Engineer: The target is glutathione peroxidase from Erythrobacter: MSDEKSNDVPPDHLSVNPRSPAFDAEVLQRGVGIRFKDRVRTDIEEYSISEGWVRVQAGKTVDRKGQPLTIKLTGPVEAWYEDLGDNPPVAKKE

The starting nanobody, numbered sequentially along its chain, is: QVQLVETGGGLVQPGGSLRLSCTASGFSLMYPIMTWYRQAPGKQRELVAVINLLSGRTNYTDSVRGRFTISRDNTKNMVYLQMNSLKPEDTAVYYCNVRGSDSWGQGTQVTVSS

Backbone model:
Amino acid sequence: MSDEKSNDVPPDHLSVNPRSPAFDAEVLQRGVGIRFKDRVRTDIEEYSISEGWVRVQAGKTVDRKGQPLTIKLTGPVEAWYEDLGDNPPVAKKE
Amino acid sequence: QVQLVETGGGLVQPGGSLRLSCTASGFSLMYPIMTWYRQAPGKQRELVAVINLLSGRTNYTDSVRGRFTISRDNTKNMVYLQMNSLKPEDTAVYYCNVRGSDSWGQGTQVTVSS
């Protein structure tokens, strides 16, 4: 199948927290753009496209291990790789 | 929500050196790309240097390659631009930014005067 650009999308579930099973350094190093409820966000710490949620930083608050505290928000999630230039393929729930 | 503070600019003679600092907060590592830009009077803002905060990979515009070094402090939200062999054409306001953000700091002035 030679249509690899249309399939070059971030995973369904991704976290920046290295203690999360959804952490993936190889994916994160490419840069992941995220749209949540039709707005591009730069504060997303974790997302699930199929389940329709994100976790965002809760201000400047950190937990006892120094990780940002997050709150979970539900809604449509889309993601793409930032290293693919203009009009990258977008992962979204169908 | 992104906050950017640039420091370290100043007046320097040609051939001199300066080290700029960028403190950045309010963004996640989903977007691990930090960029230095500069803008001279009457010119468009131009890209200078790029660093990936996770991999440490860097890139530079041709006019500064070999003279400027972008780096990071792994223990802080700090990015640096070491500028060596400065030329009058490097005179500009220097800005750092996080890719995907339209928030900008006030910048830091670099003046190279013969």

Analyst: Every structure and outcome here is computed, with designs judged at the predicted interface, rather than measured.

Engineer: What does L29S do in the binder's CDR1?

Analyst: Predicted affinity decreases sharply. L29 rests against target V16, and with serine no reliable bound arrangement emerges. Leucine's hydrophobic bulk may help seat the loop. The starting design remains the baseline.

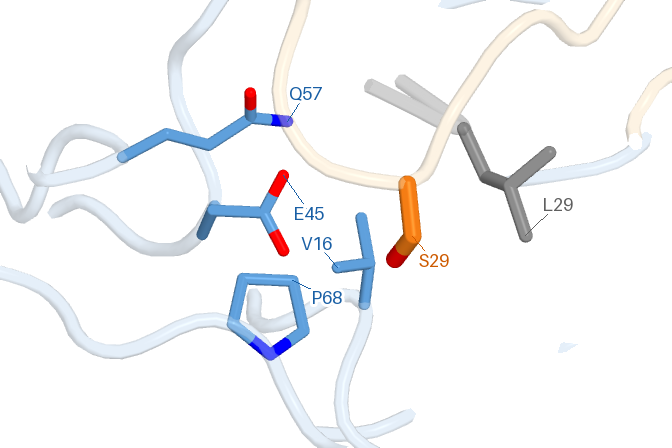
L29S overlaid on the earlier pose near V16 and E45, with the old side chain gray, the new one orange and target residues blue. Only one of the repeated predictions is pictured each time, with dashes for its possible hydrogen bonds; the text counts only contacts that most of the models share.

Engineer: And I33H, in the same loop?

Analyst: It is a better predicted binder and becomes the baseline. I33 has no consistent target contact, and histidine only grazes target Q29, R30 and G31. Binder Y31 switches its hydrogen bond from target E82 to the R41 backbone, and binder P32 gains contact with Q29, though other contacts lapse. The benefit may come from resettling the loop.

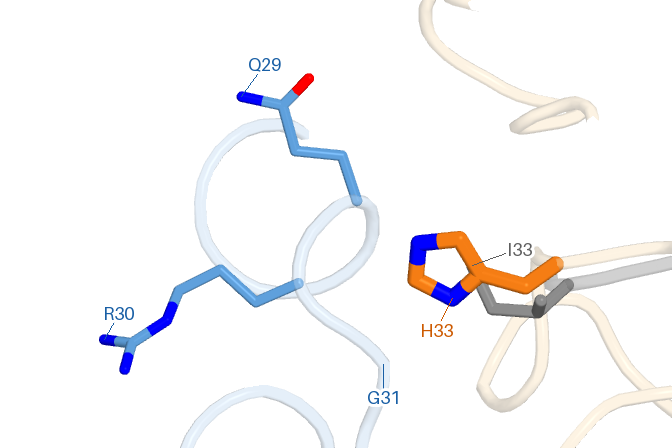
I33H beside target Q29, R30 and G31.

Engineer: What about M30L+Y31V?

Analyst: Predicted affinity is essentially unchanged, so neither is kept. Leucine fills much the same hydrophobic site as methionine, among target L14, V16, I34 and Y47, and preserves the backbone hydrogen bond with V32. Valine still touches target T42 but cannot make tyrosine's bond to R41, while binder H33 gains one to E82. Gains and losses may cancel.

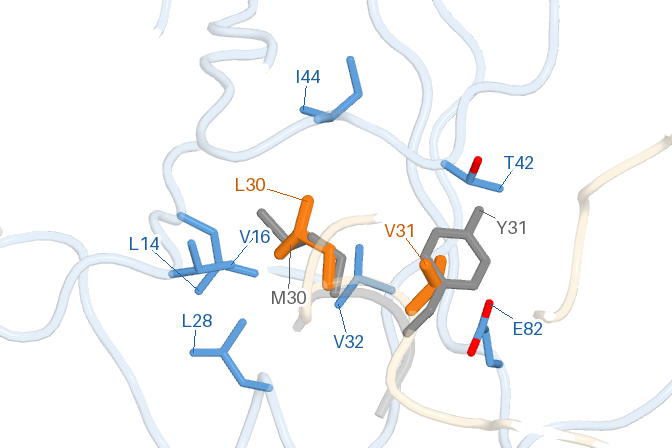
M30L+Y31V among target L14, V16, V32 and T42.

Engineer: How does L54I fare in CDR2?

Analyst: It is computed to be favorable and joins the baseline. Leucine lies against target L28 and Q29, on a helix. Isoleucine keeps both and also reaches A25, so its different branching seems to cover that surface better.

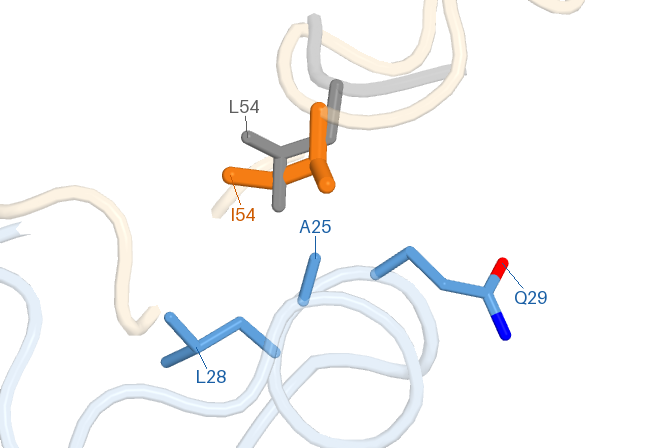
L54I against target A25, L28 and Q29.

Engineer: And I54D at that position?

Analyst: This mutant is a far poorer predicted binder, with no dependable pose. Aspartate would put a charge where isoleucine covers target A25 and L28, and stripping water from a charge without a partner is costly.

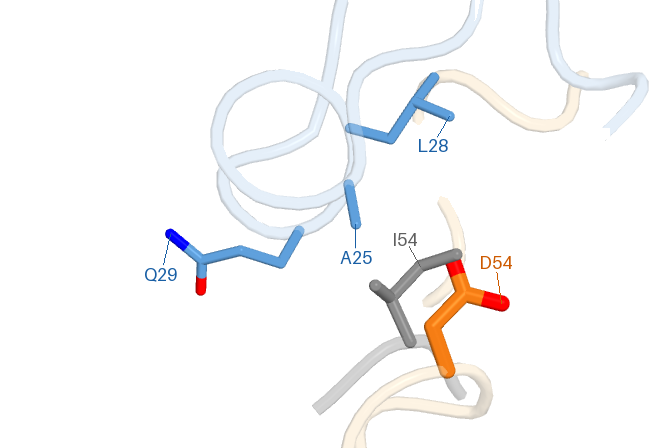
I54D overlaid on the earlier pose by target A25, L28 and Q29.

Engineer: What about the uncharged I54S?

Analyst: It too is predicted to weaken binding greatly, again leaving the pose uncertain. Charge alone therefore cannot explain both results. The target helix seems to need a sizable hydrophobic partner, so I54 stays.

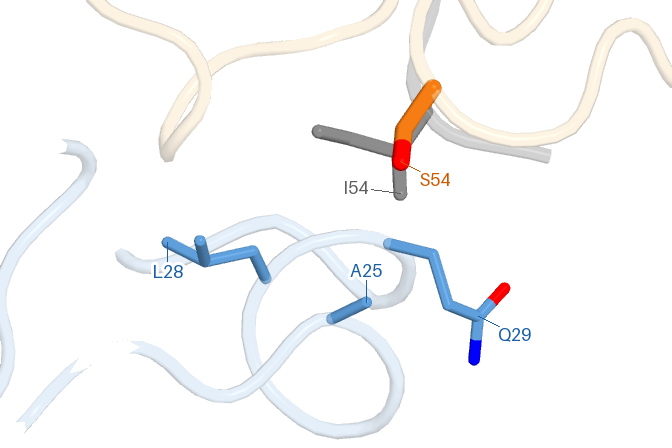
I54S overlaid on the earlier pose near target A25, L28 and Q29.

Engineer: What happens with Y31S+I54L?

Analyst: Predicted affinity increases, making this the baseline. Serine gives up tyrosine's contacts with target R41 and T42, and leucine lets go of A25. Some other contacts fade, but binder S28 now nestles against target D43 and I44, and binder M30 against S15. Restoring L54 leaves Y31S as the only difference from the I33H mutant, which points to serine as the source of the gain. Removing the ring may let CDR1 settle closer.

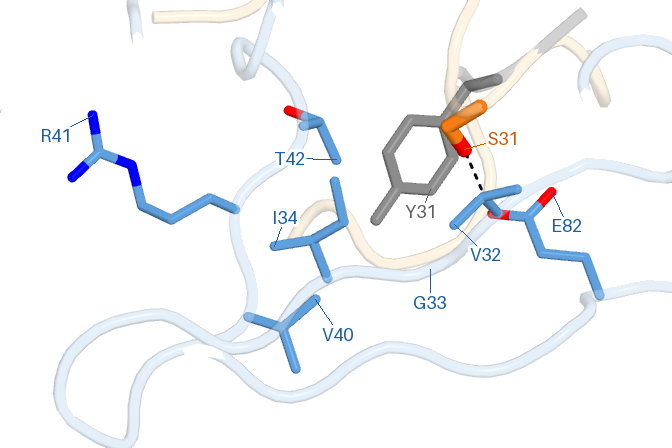
Y31S near target V32, R41, T42 and E82.

Engineer: Moving to CDR3, what does G100V do?

Analyst: It is expected to hurt. Glycine only skims target V40 and T42, whereas valine presses against V40 and E82, yet binder S28 loses its packing with target I44. The added bulk may nudge CDR1 out of place, so the baseline keeps glycine.

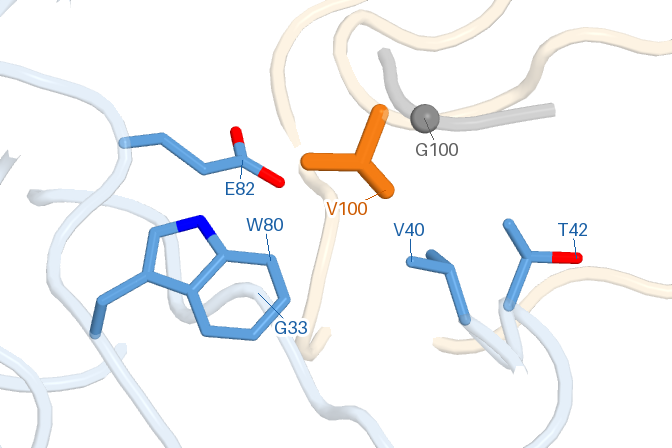
G100V near target V40, T42 and E82.

Engineer: And S55P in CDR2?

Analyst: It is computed to be strongly unfavorable. Either residue only brushes target Q29, and the loss of packing between binder S28 and target I44 hardly explains so large an effect. Proline restricts the backbone and lacks an amide hydrogen, which could distort the loop carrying binder N52 and L54.

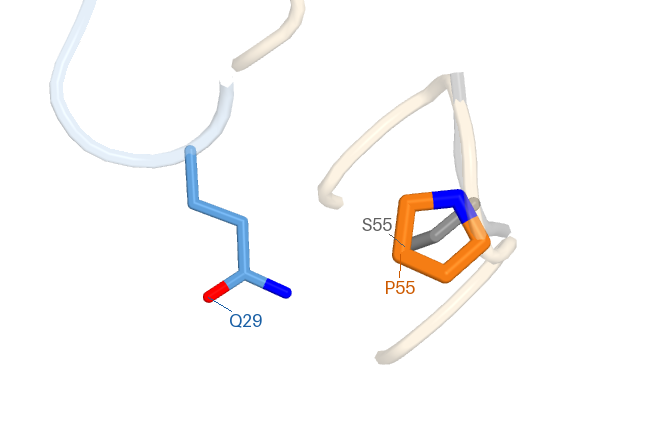
S55P beside target Q29, with the earlier binder overlaid on the new pose.

Engineer: How about N52G+G100N?

Analyst: Predicted affinity falls steeply. Glycine cannot make N52's hydrogen bond to the target Q29 backbone, and N100 finds no lasting partner. The binder shifts, losing its P32 contact with target G31 and its H33 bond to E82. Removing the N52 anchor is a plausible cause, but the mutations' effects cannot be separated.

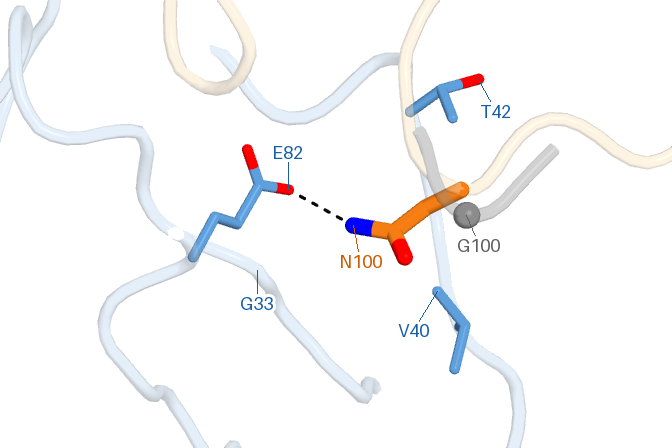
G100N near target V40, T42 and E82.

Engineer: What does S28K+N52S give?

Analyst: A much poorer predicted binder, with no credible docked pose. In the baseline, S28 hydrogen-bonds with the backbone of target T42 and I44, while N52 holds Q29. Lysine is much longer than serine, and serine has less reach than asparagine, so either mutation could disrupt an anchor.

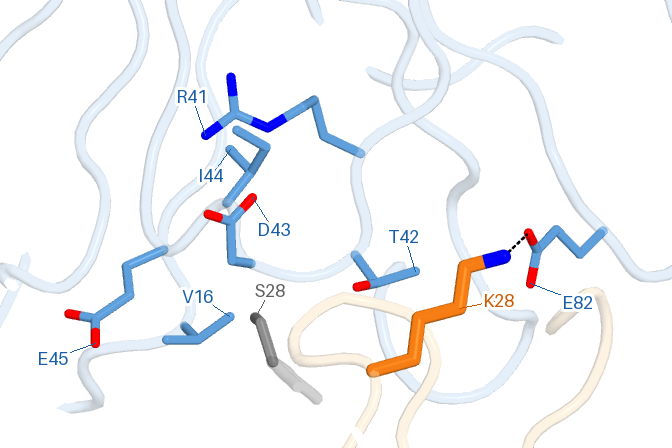
S28K near target T42, D43, I44 and E45.

Engineer: And P32V in CDR1?

Analyst: That is predicted to weaken binding. Proline sits against target G31, while valine only loosely approaches it and its neighbors. Binder F27 and L29 regain contacts with target Q57 and V16, but binder S28 loses its packing on I44. Proline's ring probably both fits the glycine surface and steadies the loop.

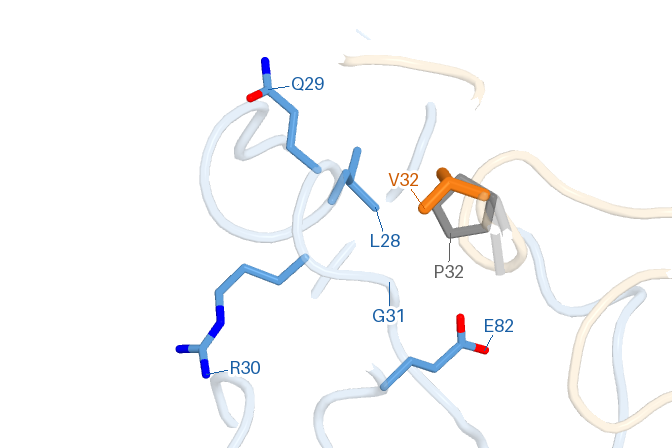
P32V beside target Q29, G31 and E82.

Engineer: What about S28R+S55R?

Analyst: The pair is expected to hurt badly, and no trustworthy pose is found. One arginine replaces the serine tucked against target T42, D43 and I44, and the other a serine at the fringe of Q29. Crowding at position 28 seems likelier, though neither mutation is isolated.

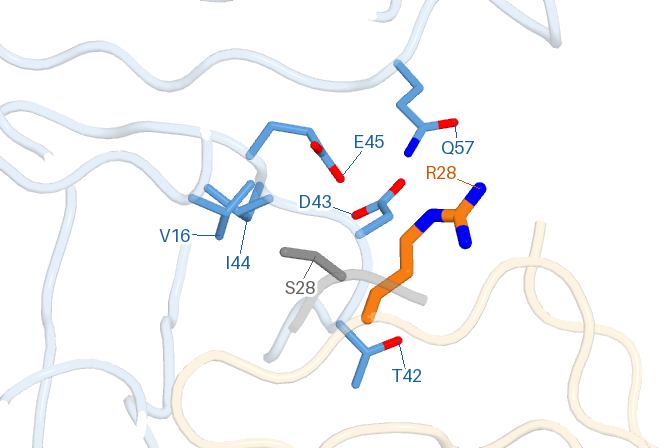
S28R overlaid on the earlier pose near target T42, D43 and I44.

Engineer: How does M30F compare?

Analyst: Predicted affinity decreases. Phenylalanine keeps methionine's contacts and extends to target L28 and E45, but binder S28 and V98 lose their packing on target I44 and T42. The rigid ring may prop the surfaces apart where flexible methionine adapts. More contacts at one residue need not improve the whole interface.

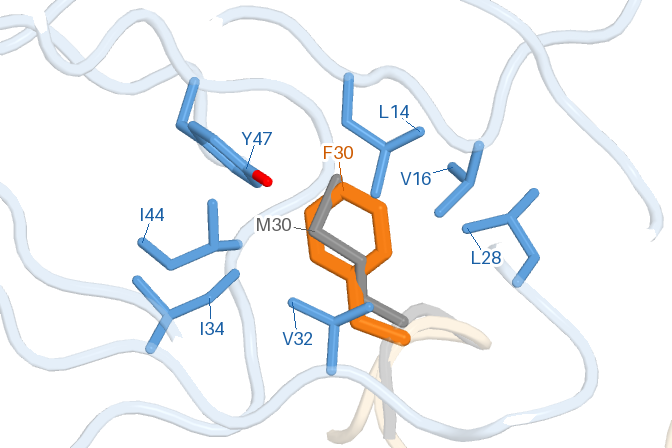
M30F among target L14, V16, I34, I44 and Y47.

Engineer: And S28Y?

Analyst: It is computed to be highly unfavorable. Both of serine's hydrogen bonds to the target backbone disappear, and tyrosine makes only glancing contact with T42, I44 and E45. The ring apparently cannot fit where the two chains approach so closely.

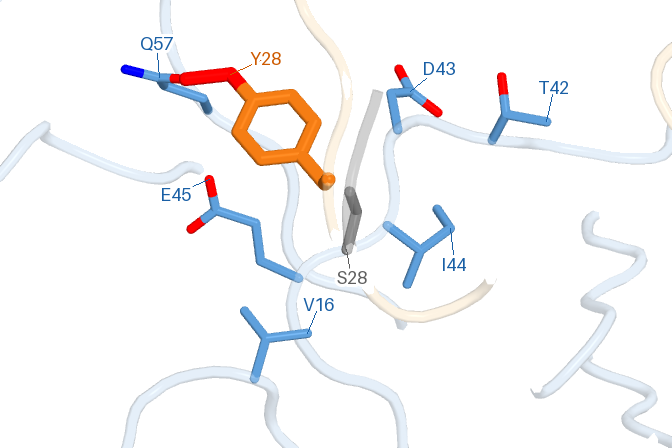
S28Y near target T42, I44 and E45.

Engineer: What does N52R do?

Analyst: Predicted affinity drops heavily, and the complex has no convincing pose. Asparagine's short amide reaches the target Q29 backbone. Arginine can also donate hydrogen bonds, but is probably too long, and brings positive charge near target R30.

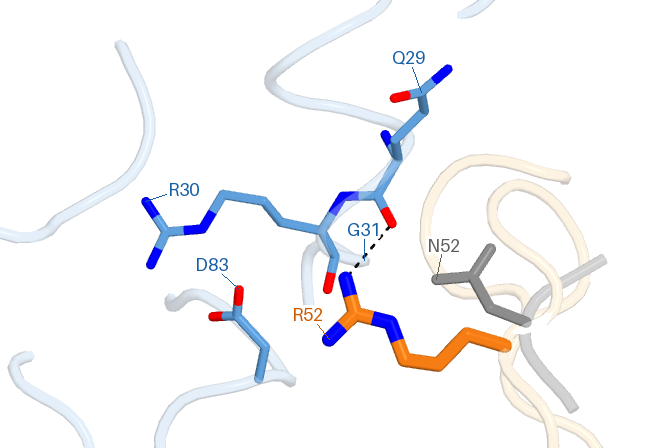
N52R near target Q29, R30 and G31.

Engineer: What about S28K alone?

Analyst: It is a far poorer predicted binder. Lysine forms a salt bridge with target E45 and a hydrogen bond to Q57, but forfeits serine's bonds with T42 and I44. Exposed polar contacts seem a poor exchange for that close backbone pairing. This mutation could by itself account for the S28K+N52S result.

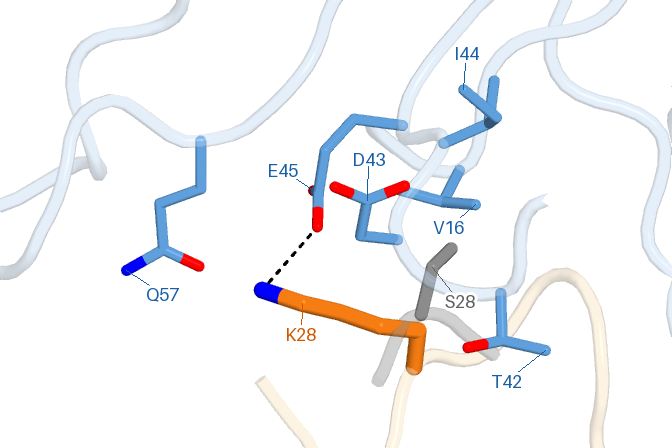
S28K near target T42, I44, E45 and Q57.

Engineer: And L29S+P32Y?

Analyst: Together they are predicted to weaken binding severely, with no settled pose. L29 now only lightly touches target V16 and L28, so any role it has may lie in shaping CDR1. Tyrosine replaces the compact proline against target G31. L29S was already unfavorable in the starting design, so tyrosine's share is unknown.

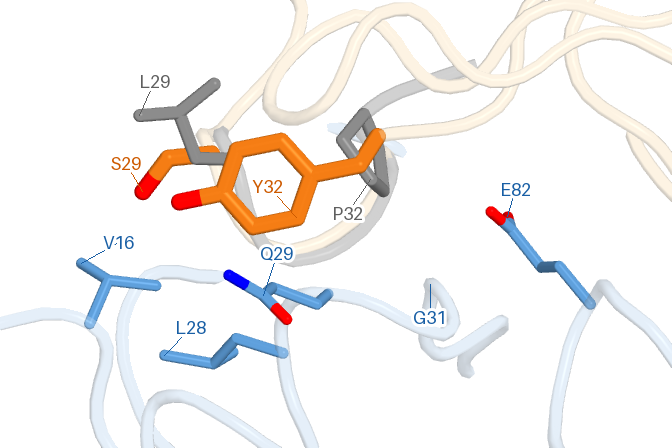
L29S+P32Y near target V16, L28 and G31.

Engineer: Which design comes out best overall?

Analyst: The baseline carrying Y31S+I33H, with position 54 back at leucine. It is a far better predicted binder than the start, with a confidently modelled interface: QVQLVETGGGLVQPGGSLRLSCTASGFSLMSPHMTWYRQAPGKQRELVAVINLLSGRTNYTDSVRGRFTISRDNTKNMVYLQMNSLKPEDTAVYYCNVRGSDSWGQGTQVTVSS

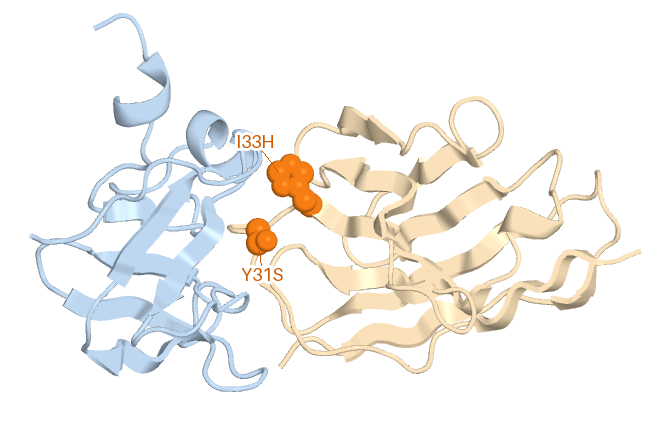
The final complex, with the target pale blue, the binder pale orange and side chains that differ from the start as orange spheres.

Engineer: So what does this target want from a binder?

Analyst: The predictions favor a closely seated CDR1. That means a small serine at binder position 28, bonding with the backbone of target T42 and I44, and a flexible hydrophobic residue at 30, pairing with the V32 backbone and filling the site around L14, V16, I34 and Y47. Methionine suits it, and leucine appears tolerated alongside Y31V. Leucine at 29, serine at 31, proline at 32 against target G31 and histidine at 33 complete the loop.

In CDR2, they favor asparagine at 52 for the target Q29 backbone, and leucine or isoleucine at 54 against the helix. Binder H33 and R99 hydrogen-bond to target E82, and binder V98 rests on T42, though positions 98 and 99 are never varied.

They disfavor large side chains at 28, serine at 29, phenylalanine at 30, valine at 32 or 100, arginine at 52, small polar or acidic residues at 54 and proline at 55. Throughout, preserving the close backbone fit appears to matter more than adding side-chain contacts.